# A nanobody against a topology modulation protein from Bacilli

Target, the topology modulation protein (possibly one domain of it): MRKIILIGSGGSGKSTLARAMGKKLGYPVDHLDTLLWRPNWEAVSREEQRQIQHMLTSRDTWIIDGNYGGTLDLRIKAADTIIFLDLPRTICLYRALKRTWRYRKTGRPDMAADCPEKLSFDFLKWIWRFPIDKRPSILSTLKATSDKQIIHLTSRRAVKQFLQSLPEA

Starting nanobody: QVQLQESGGGLVQSGGSLRLSCAASRNISDFNLMGWYRQAPGNQRELVASILQSGLEVYVDSVKGRFTISRDIAENTVYLQMNSLNPEDTAVYYCKGLRTVLYRPYLYWGKGTQVTVSS

Folding the sequences together gives this model.
Amino acid sequence: MRKIILIGSGGSGKSTLARAMGKKLGYPVDHLDTLLWRPNWEAVSREEQRQIQHMLTSRDTWIIDGNYGGTLDLRIKAADTIIFLDLPRTICLYRALKRTWRYRKTGRPDMAADCPEKLSFDFLKWIWRFPIDKRPSILSTLKATSDKQIIHLTSRRAVKQFLQSLPEA
Amino acid sequence: QVQLQESGGGLVQSGGSLRLSCAASRNISDFNLMGWYRQAPGNQRELVASILQSGLEVYVDSVKGRFTISRDIAENTVYLQMNSLNPEDTAVYYCKGLRTVLYRPYLYWGKGTQVTVSS
């Protein structure tokens, strides 16, 4: 595996797994959900999104974490390995809320004016609706993909065992 | 509050060079993406170049090979080196920063710096 995408709900631990894999394999890691959170919220222009993904996927080795459906087909085409973190929505929601709680508890001086103190309702709703709105189409796409390595992880234990199985770089 | 301040604009002859600077009021390693946009009169603001938190550089086709984006984390500054300038590069250049905290993105723009390229 050399060109790896990670997909899954918010709160599934994609970013954590991506970073751990990048460290073990010696591959660059990029987190697209921080740039491409929603199709209709354009912090990054369509042209910029396209150029970013072109440059990211043109490298010899890479790990990209992100679900953004408007361009997911481009990443799947470029990847040799697809990892689906398919954890239950209750676990994903709990982990997202726990992260918000830890972030507030550790408090940083630069957070007072321009940092969120809580997750948006839209994001929590997105997590809860992921098994309805996103998961069926993801599973259909993975089933139709015959030329890629598919790694379907359904529990935190499975994620840990998978990570431990990877060679050190 | 995050503030971005551009500098280095001015008047230059065709074929010349300029270096734009964008000084940030916070550690630029905290930004998921920083970059440069430009707006000529009567046009919409358009992407010029971006640099991701990972260091990956992105350029639009019209500036590839002529412009270079870079950053100096110690100085909290992002640069745009503009070489082989032509009159079509004339625009107000804006610095952009994107910072995502707890799954919520925050977008910051500078005030802009004028670049004018004469024939």
């Amino acid at each position: 595996m050399r060109k790896i995408i990670l997909i899954g709900s918010g709160g599934s631990g994609k970013s954590t797994l991506a970073r751990a894999m990048g460290k073990k394999l010696g591959y660059p890691v990029d987190h697209l959900d921080t740039l491409l959170w929603r199709p209709n919220w354009e912090a990054v222009s369509r042209e910029e999104q396209r150029q970013i993904q072109h440059m990211l996927t043109s490298r010899d080795t890479w790990i990209i974490d992100g679900n953004y459906g408007g361009t997911l087909d481009l990443r799947i085409k470029a990847a040799d390995t697809i990892i689906f973190l398919d954890l239950p929505r209750t676990i994903c929601l709990y982990r997202a809320l726990k992260r918000t709680w830890r972030y507030r508890k550790t408090g940083r001086p630069d957070m007072a004016a321009d940092c969120p103190e809580k997750l948006s309702f839209d994001f929590l709703k997105w997590i809860w609706r992921f098994p309805i709105d996103k998961r069926p189409s993801i599973l259909s796409t993975l089933k139709a993909t015959s030329d890629k390595q598919i790694i379907h992880l359904t529990s935190r234990r499975a994620v840990k065992q998978f990570l431990q199985s990877l060679p050190e770089a | 509050q995050v503030q971005l301040q551009e500098s280095g604009g001015g008047l230059v002859q065709s074929g010349g060079s300029l270096r734009l600077s964008c000084a940030a009021s916070r550690n630029i390693s905290d930004f998921n993406l920083m970059g440069w946009y430009r707006q000529a009169p009567g046009n919409q603001r358009e992407l010029v170049a971006s640099i991701l938190q990972s260091g990956l550089e992105v350029y639009v086709d019209s500036v590839k090979g002529r412009f270079t984006i870079s950053r100096d984390i110690a100085e909290n500054t992002v640069y745009l080196q503009m070489n082989s300038l032509n009159p079509e590069d004339t625009a107000v250049y804006y610095c952009k920063g994107l910072r995502t905290v707890l799954y919520r993105p925050y977008l910051y723009w500078g005030k802009g710096t004028q670049v004018t390229v004469s024939s």

The site includes a helical stretch of the target bearing Glu48, Ile52, Met55 and Leu56, a loop running through Asp110 to Leu119, and the helix residues Arg99 and Phe123. Numbering is sequential along each chain, and replacements always refer to the binder.

None of these binders has been made or assayed; all structures and effects on binding are computed. Each step starts from the best design so far.

## CDR3 and the CDR2 face

Step 1 makes R104L and L107Y in CDR3. Binder Arg104 only grazes target Pro116, Lys118 and Ser120, and binder Leu107 just reaches target Ala43. Predicted affinity falls. The new leucine rests on target Pro116 and the tyrosine makes little contact, while binder Leu33 comes off target Glu48. That loss may outweigh the added packing.

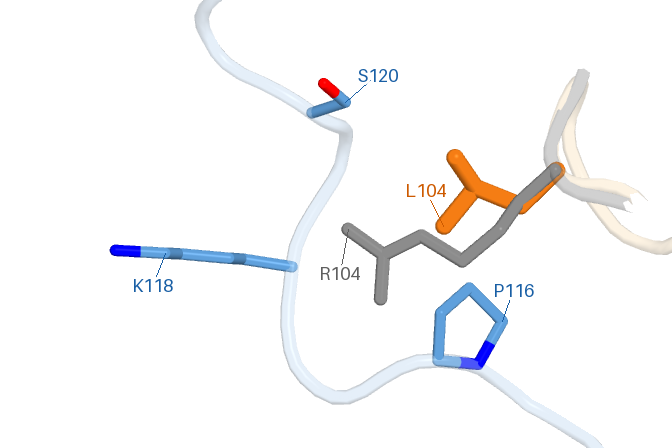
R104L beside target Pro116, Lys118 and Ser120, with the old side chain gray, the new one orange and the target's residues blue. In every panel, a dashed line is a polar contact in that particular model; the discussion ignores those that don't recur across predictions.

Step 2 pairs S50Y with R99H. In CDR2, Ser50 hydrogen-bonds to target Glu48; in CDR3, Arg99 skims the target loop around Asp114. The pair lowers predicted affinity. The tyrosine keeps the bond and lies against target Glu48 and Ile52, but binder Leu33 and Leu52 lose their respective contacts with those residues. The ring may be crowding its neighbors.

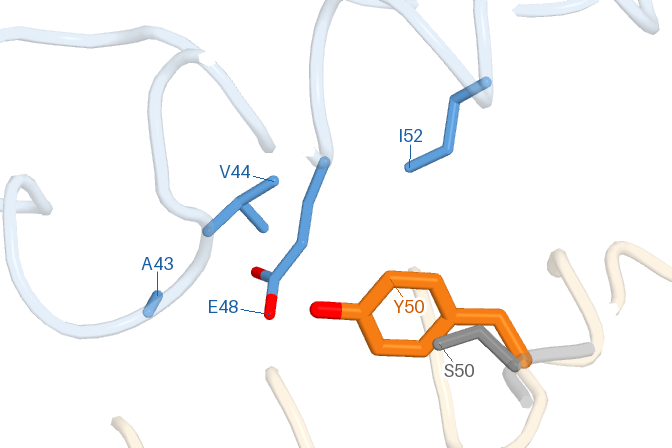
S50Y with target Val44, Glu48 and Ile52.

Step 3 tries Y59W and Y103E. Binder Tyr59, in CDR2, brushes target Gln51. Binder Tyr103, in CDR3, hydrogen-bonds to target Arg99 and packs against target Arg99, Leu119 and Phe123. Predicted affinity falls sharply, and the complex cannot be modelled reliably. A charged carboxylate is plausibly a poor substitute for a ring on this largely nonpolar patch.

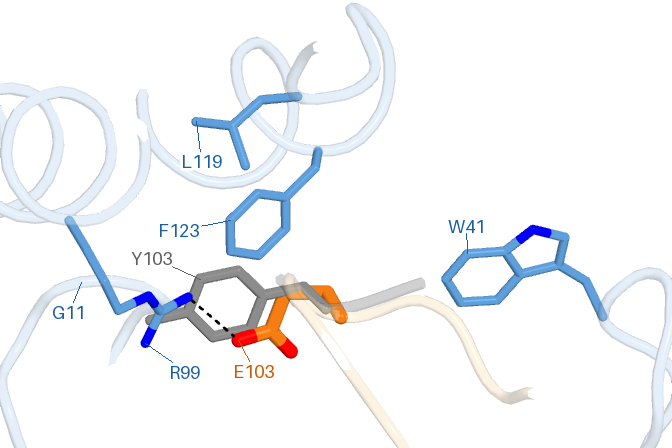
Y103E near target Arg99, Leu119 and Phe123.

Step 4 brings R26W and Y59H. Arg26 of CDR1 has only glancing contact with target Asp110, as binder Tyr59 does with target Gln51. Predicted affinity holds about level, and neither replacement is kept. The tryptophan lies across target Arg108, Asp110 and Met111, the histidine stays peripheral, and binder Tyr103 stops packing against target Arg99. Binder position 59 looks tolerant, which points toward Y103E as the trouble in step 3.

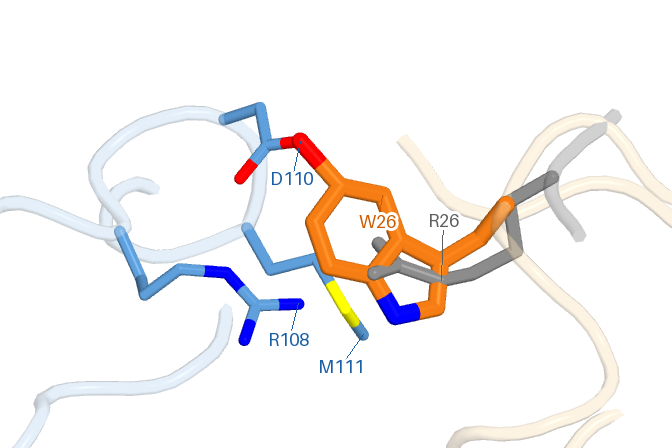
R26W with target Arg108, Asp110 and Met111.

## Binder Val58 and Tyr103

Step 5 combines V58D and Y103G. Val58 of CDR2 sits against target Gln51, Ile52 and Met55, while binder Tyr103 covers target Leu119 and Phe123. There is a large fall in predicted affinity, and no dependable binding geometry emerges. Either replacement could be responsible, since aspartate brings charge to a mostly hydrophobic helix face and glycine removes the ring entirely.

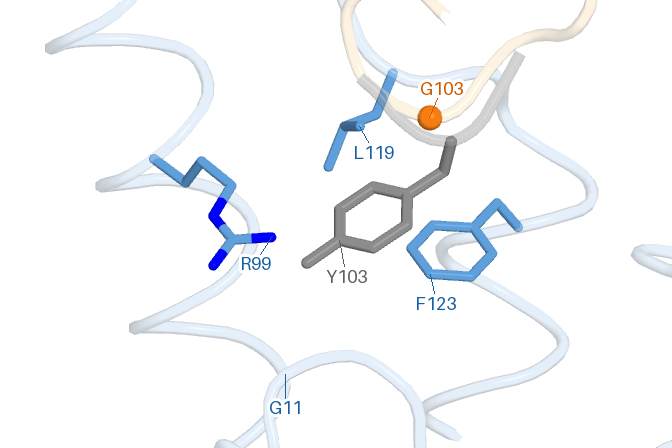
Y103G laid onto the earlier design's pose, near target Arg99, Leu119 and Phe123.

Step 6 makes R99L and Y103P, replacing the binder's lightly engaged Arg99 and the tyrosine that bonds to target Arg99. Predicted affinity falls steeply. The nanobody's placement is too uncertain to read contacts from, but proline offers neither an aromatic face nor a hydroxyl, and it may bend CDR3.

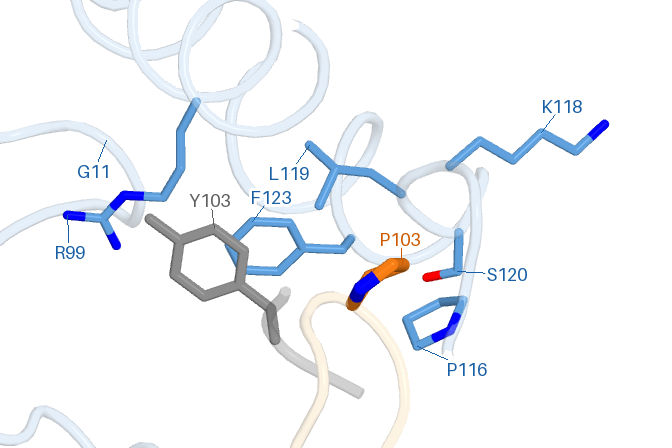
Y103P superimposed on the earlier design's pose, with target Arg99, Pro116, Leu119 and Phe123.

Step 7 tries V58Q and Y103L, at the binder positions facing target Ile52 and Phe123 respectively. Again predicted affinity falls a long way, with no trustworthy model of the complex. Hydrophobicity alone may be insufficient at binder position 103, though the longer, polar glutamine could also be at fault.

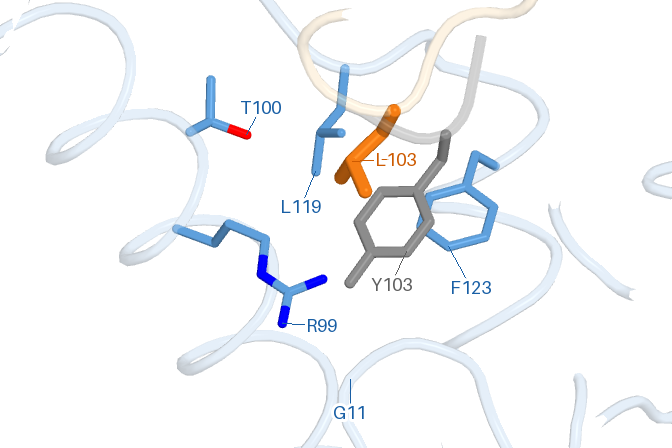
Y103L placed on the earlier design's pose, beside target Arg99, Leu119 and Phe123.

## The target's Leu56 helix and Asp114 loop

Step 8 introduces L56V and R99K. Leu56 of CDR2 contacts target Met55 and Leu56, and binder Arg99 lightly meets target Tyr103, Asp110, Asp114 and Cys115. Predicted affinity rises, and both replacements are carried forward. The valine retains target Leu56, and the lysine settles against target Met111. Binder Asp30 gains a salt bridge to target Arg108, and binder Leu52 reaches target Leu56. Smaller side chains may let the surfaces fit more closely, but their separate contributions are unknown.

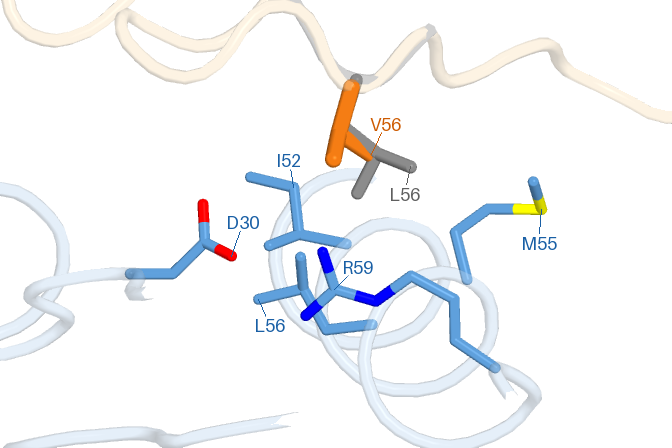
L56V with target Ile52, Met55, Leu56 and Arg59.

Step 9 applies V56L and Y106F. Binder Val56 touches target Leu56, and Tyr106 of CDR3 lies on target Cys115 and Pro116. The result is a fall in predicted affinity. The restored leucine regains target Met55, while the phenylalanine shifts to target Asp114. Valine may simply fit better, or a ring without its hydroxyl may be a poor neighbor for aspartate.

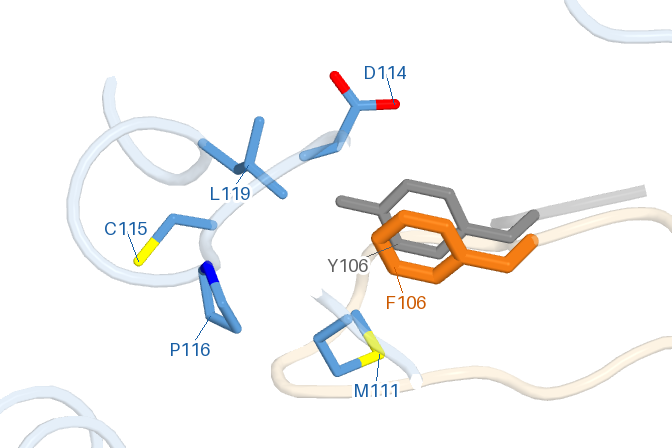
Y106F beside target Asp114, Cys115 and Pro116.

Step 10 makes L33V and Y108F. Leu33 of CDR1 leans on target Leu35 and Glu48, and Tyr108 of CDR3 on target Asp114. Predicted affinity falls. The shorter valine keeps only target Leu35, and the phenylalanine moves to target Cys115. Binder Arg26 gains a salt bridge to target Asp114, but hydrogen bonds to target Thr34 and the backbone of target Ala43 disappear, suggesting a less favorable seating.

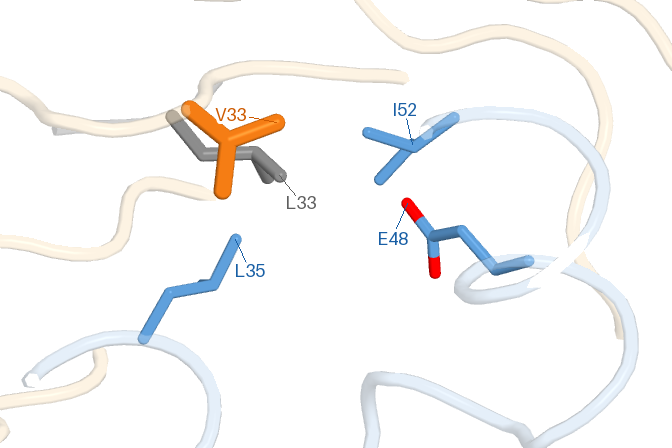
L33V with target Leu35, Glu48 and Ile52.

Step 11 changes charges with D30R and Y106D. Asp30 of CDR1 pairs with target Arg108, and binder Tyr106 covers target Cys115 and Pro116. Predicted affinity is essentially unchanged, so the best design so far stands. The arginine merely brushes target Met111, the aspartate finds no stable partner, and binder Val101 loses target Cys115. These contacts may be dispensable; their loss does not explain the level result.

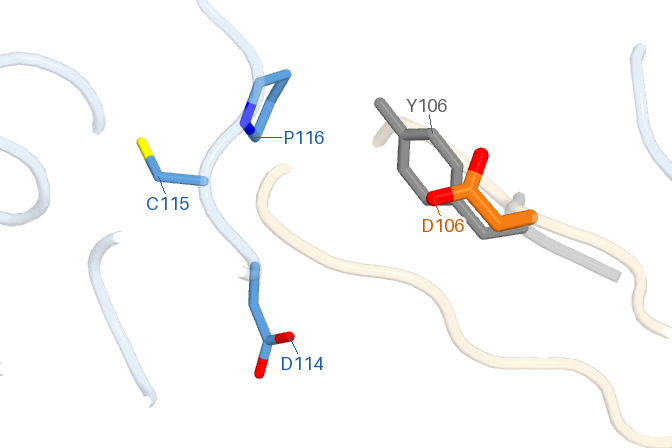
Y106D near target Asp114, Cys115 and Pro116.

Step 12 tries S54R and Y108R. Ser54 of CDR2 hydrogen-bonds to target Asp30, and binder Tyr108 rests against target Asp114. Here predicted affinity falls. Despite the nearby acids, neither arginine forms a salt bridge: the first bonds to the backbone of target Val29, and the second hardly reaches target Asp114. Binder Asn32 also loses target Thr34. Arginine may be too long to reproduce the serine's close bond.

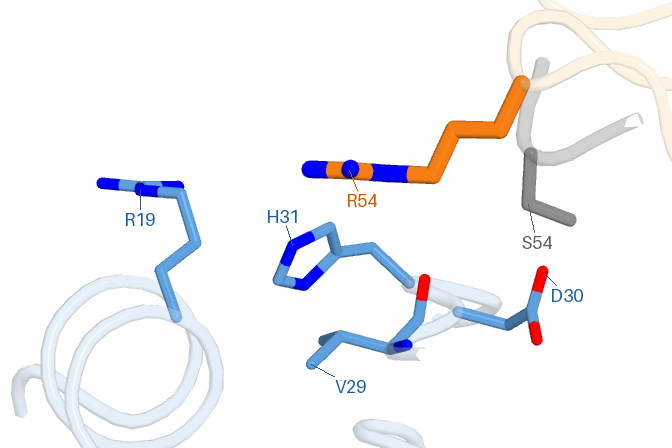
S54R with target Val29, Asp30 and His31.

## The CDR3 tip and the surroundings of target Glu48

Step 13 joins V101I to Y103G. Binder Val101 contacts target Tyr103, Met111 and Cys115, while the binder's own Tyr103 lies against target Arg99 and Phe123. Predicted affinity falls heavily. The isoleucine meets target Cys115 and Pro116, and the glycine makes only faint contact with target Trp37 and Phe123. Some contacts form elsewhere, but hydrogen bonds to target Thr34 and the salt bridge to target Arg108 are lost. The missing tyrosine is the likeliest cause, as every pair that removes it fares badly.

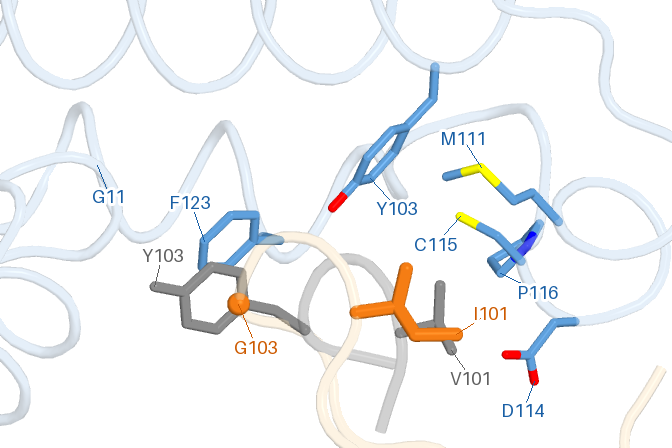
V101I and Y103G among target Tyr103, Cys115, Pro116 and Phe123.

Step 14 makes S50E and L52H in CDR2. Binder Ser50 bonds to target Glu48, and binder Leu52 nestles among target Leu35, Ile52 and Leu56. A steep fall in predicted affinity follows, with no credible docked arrangement. Glutamate probably repels target Glu48, and histidine puts polarity into a hydrophobic cluster.

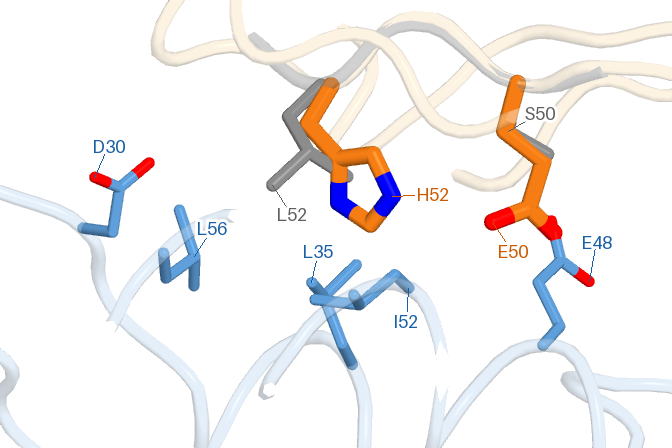
L52H and S50E laid onto the earlier design's pose, with target Leu35, Glu48, Ile52 and Leu56.

Step 15 uses S50T and L52F, replacing the same partners of target Glu48 and the hydrophobic cluster. Predicted affinity falls sharply, and the binding mode is again unresolved. Both replacements preserve the general chemistry while adding bulk, so space here may be tight.

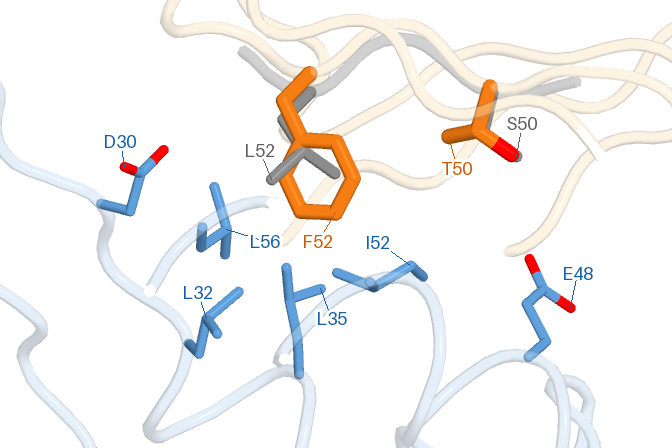
L52F and S50T near target Leu35, Glu48, Ile52 and Leu56.

Step 16 makes K96R and R104S in CDR3. Binder Lys96 forms a salt bridge with target Glu48 and a hydrogen bond to the backbone of target Ala43, while binder Arg104 rests on target Ser120. Predicted affinity rises, and both replacements stay. The new arginine keeps the salt bridge without the backbone bond, and the serine has no lasting contact. Binder Leu33 gains target Val44 and Ile52, and binder Pro105 gains target Trp41, although the salt bridge to target Arg108 goes. The added packing may explain the rise, which cannot be assigned to either replacement alone.

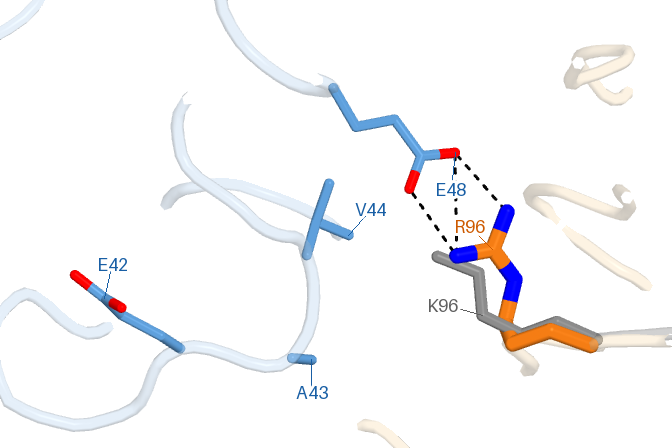
K96R with target Ala43, Val44 and Glu48.

## The whole interface

The best design overall carries L56V, K96R, R99K and R104S. Its predicted affinity is far above that of the start, and its interface is modelled with moderate confidence.

Final nanobody: QVQLQESGGGLVQSGGSLRLSCAASRNISDFNLMGWYRQAPGNQRELVASILQSGVEVYVDSVKGRFTISRDIAENTVYLQMNSLNPEDTAVYYCRGLKTVLYSPYLYWGKGTQVTVSS

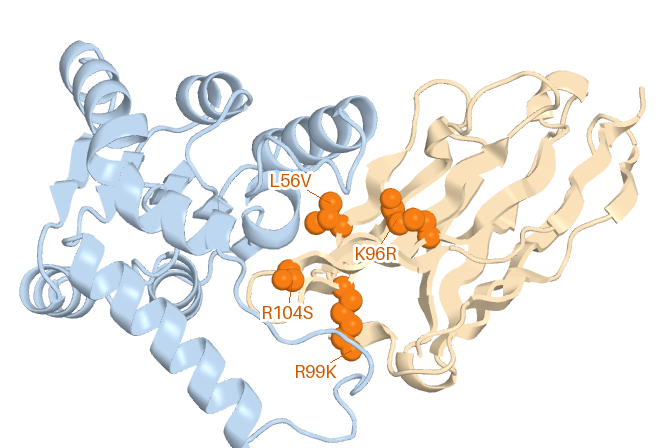
The final complex, with the target pale blue, the binder pale orange and side chains that differ from the start as orange spheres.

The predictions favor a binder that surrounds target Glu48 with hydrogen-bond donors and a positive charge, here framework Tyr37, a small Ser50 and Arg96. Beside these, the binder's aliphatic Leu33, Leu52, Val56 and Val58 cover target Leu35, Ile52, Met55 and Leu56, and a short Ser54 on the binder bonds to target Asp30. In CDR3, they favor Tyr103 against target Leu119 and Phe123, along with lysine at 99 and serine at 104.

Binder positions 26, 30, 59 and 106 appear more permissive, although all the evidence comes from paired replacements. The predictions argue against removing binder Tyr103, adding bulk or charge at binder positions 50 and 52, and introducing arginine merely because an acidic target residue is near.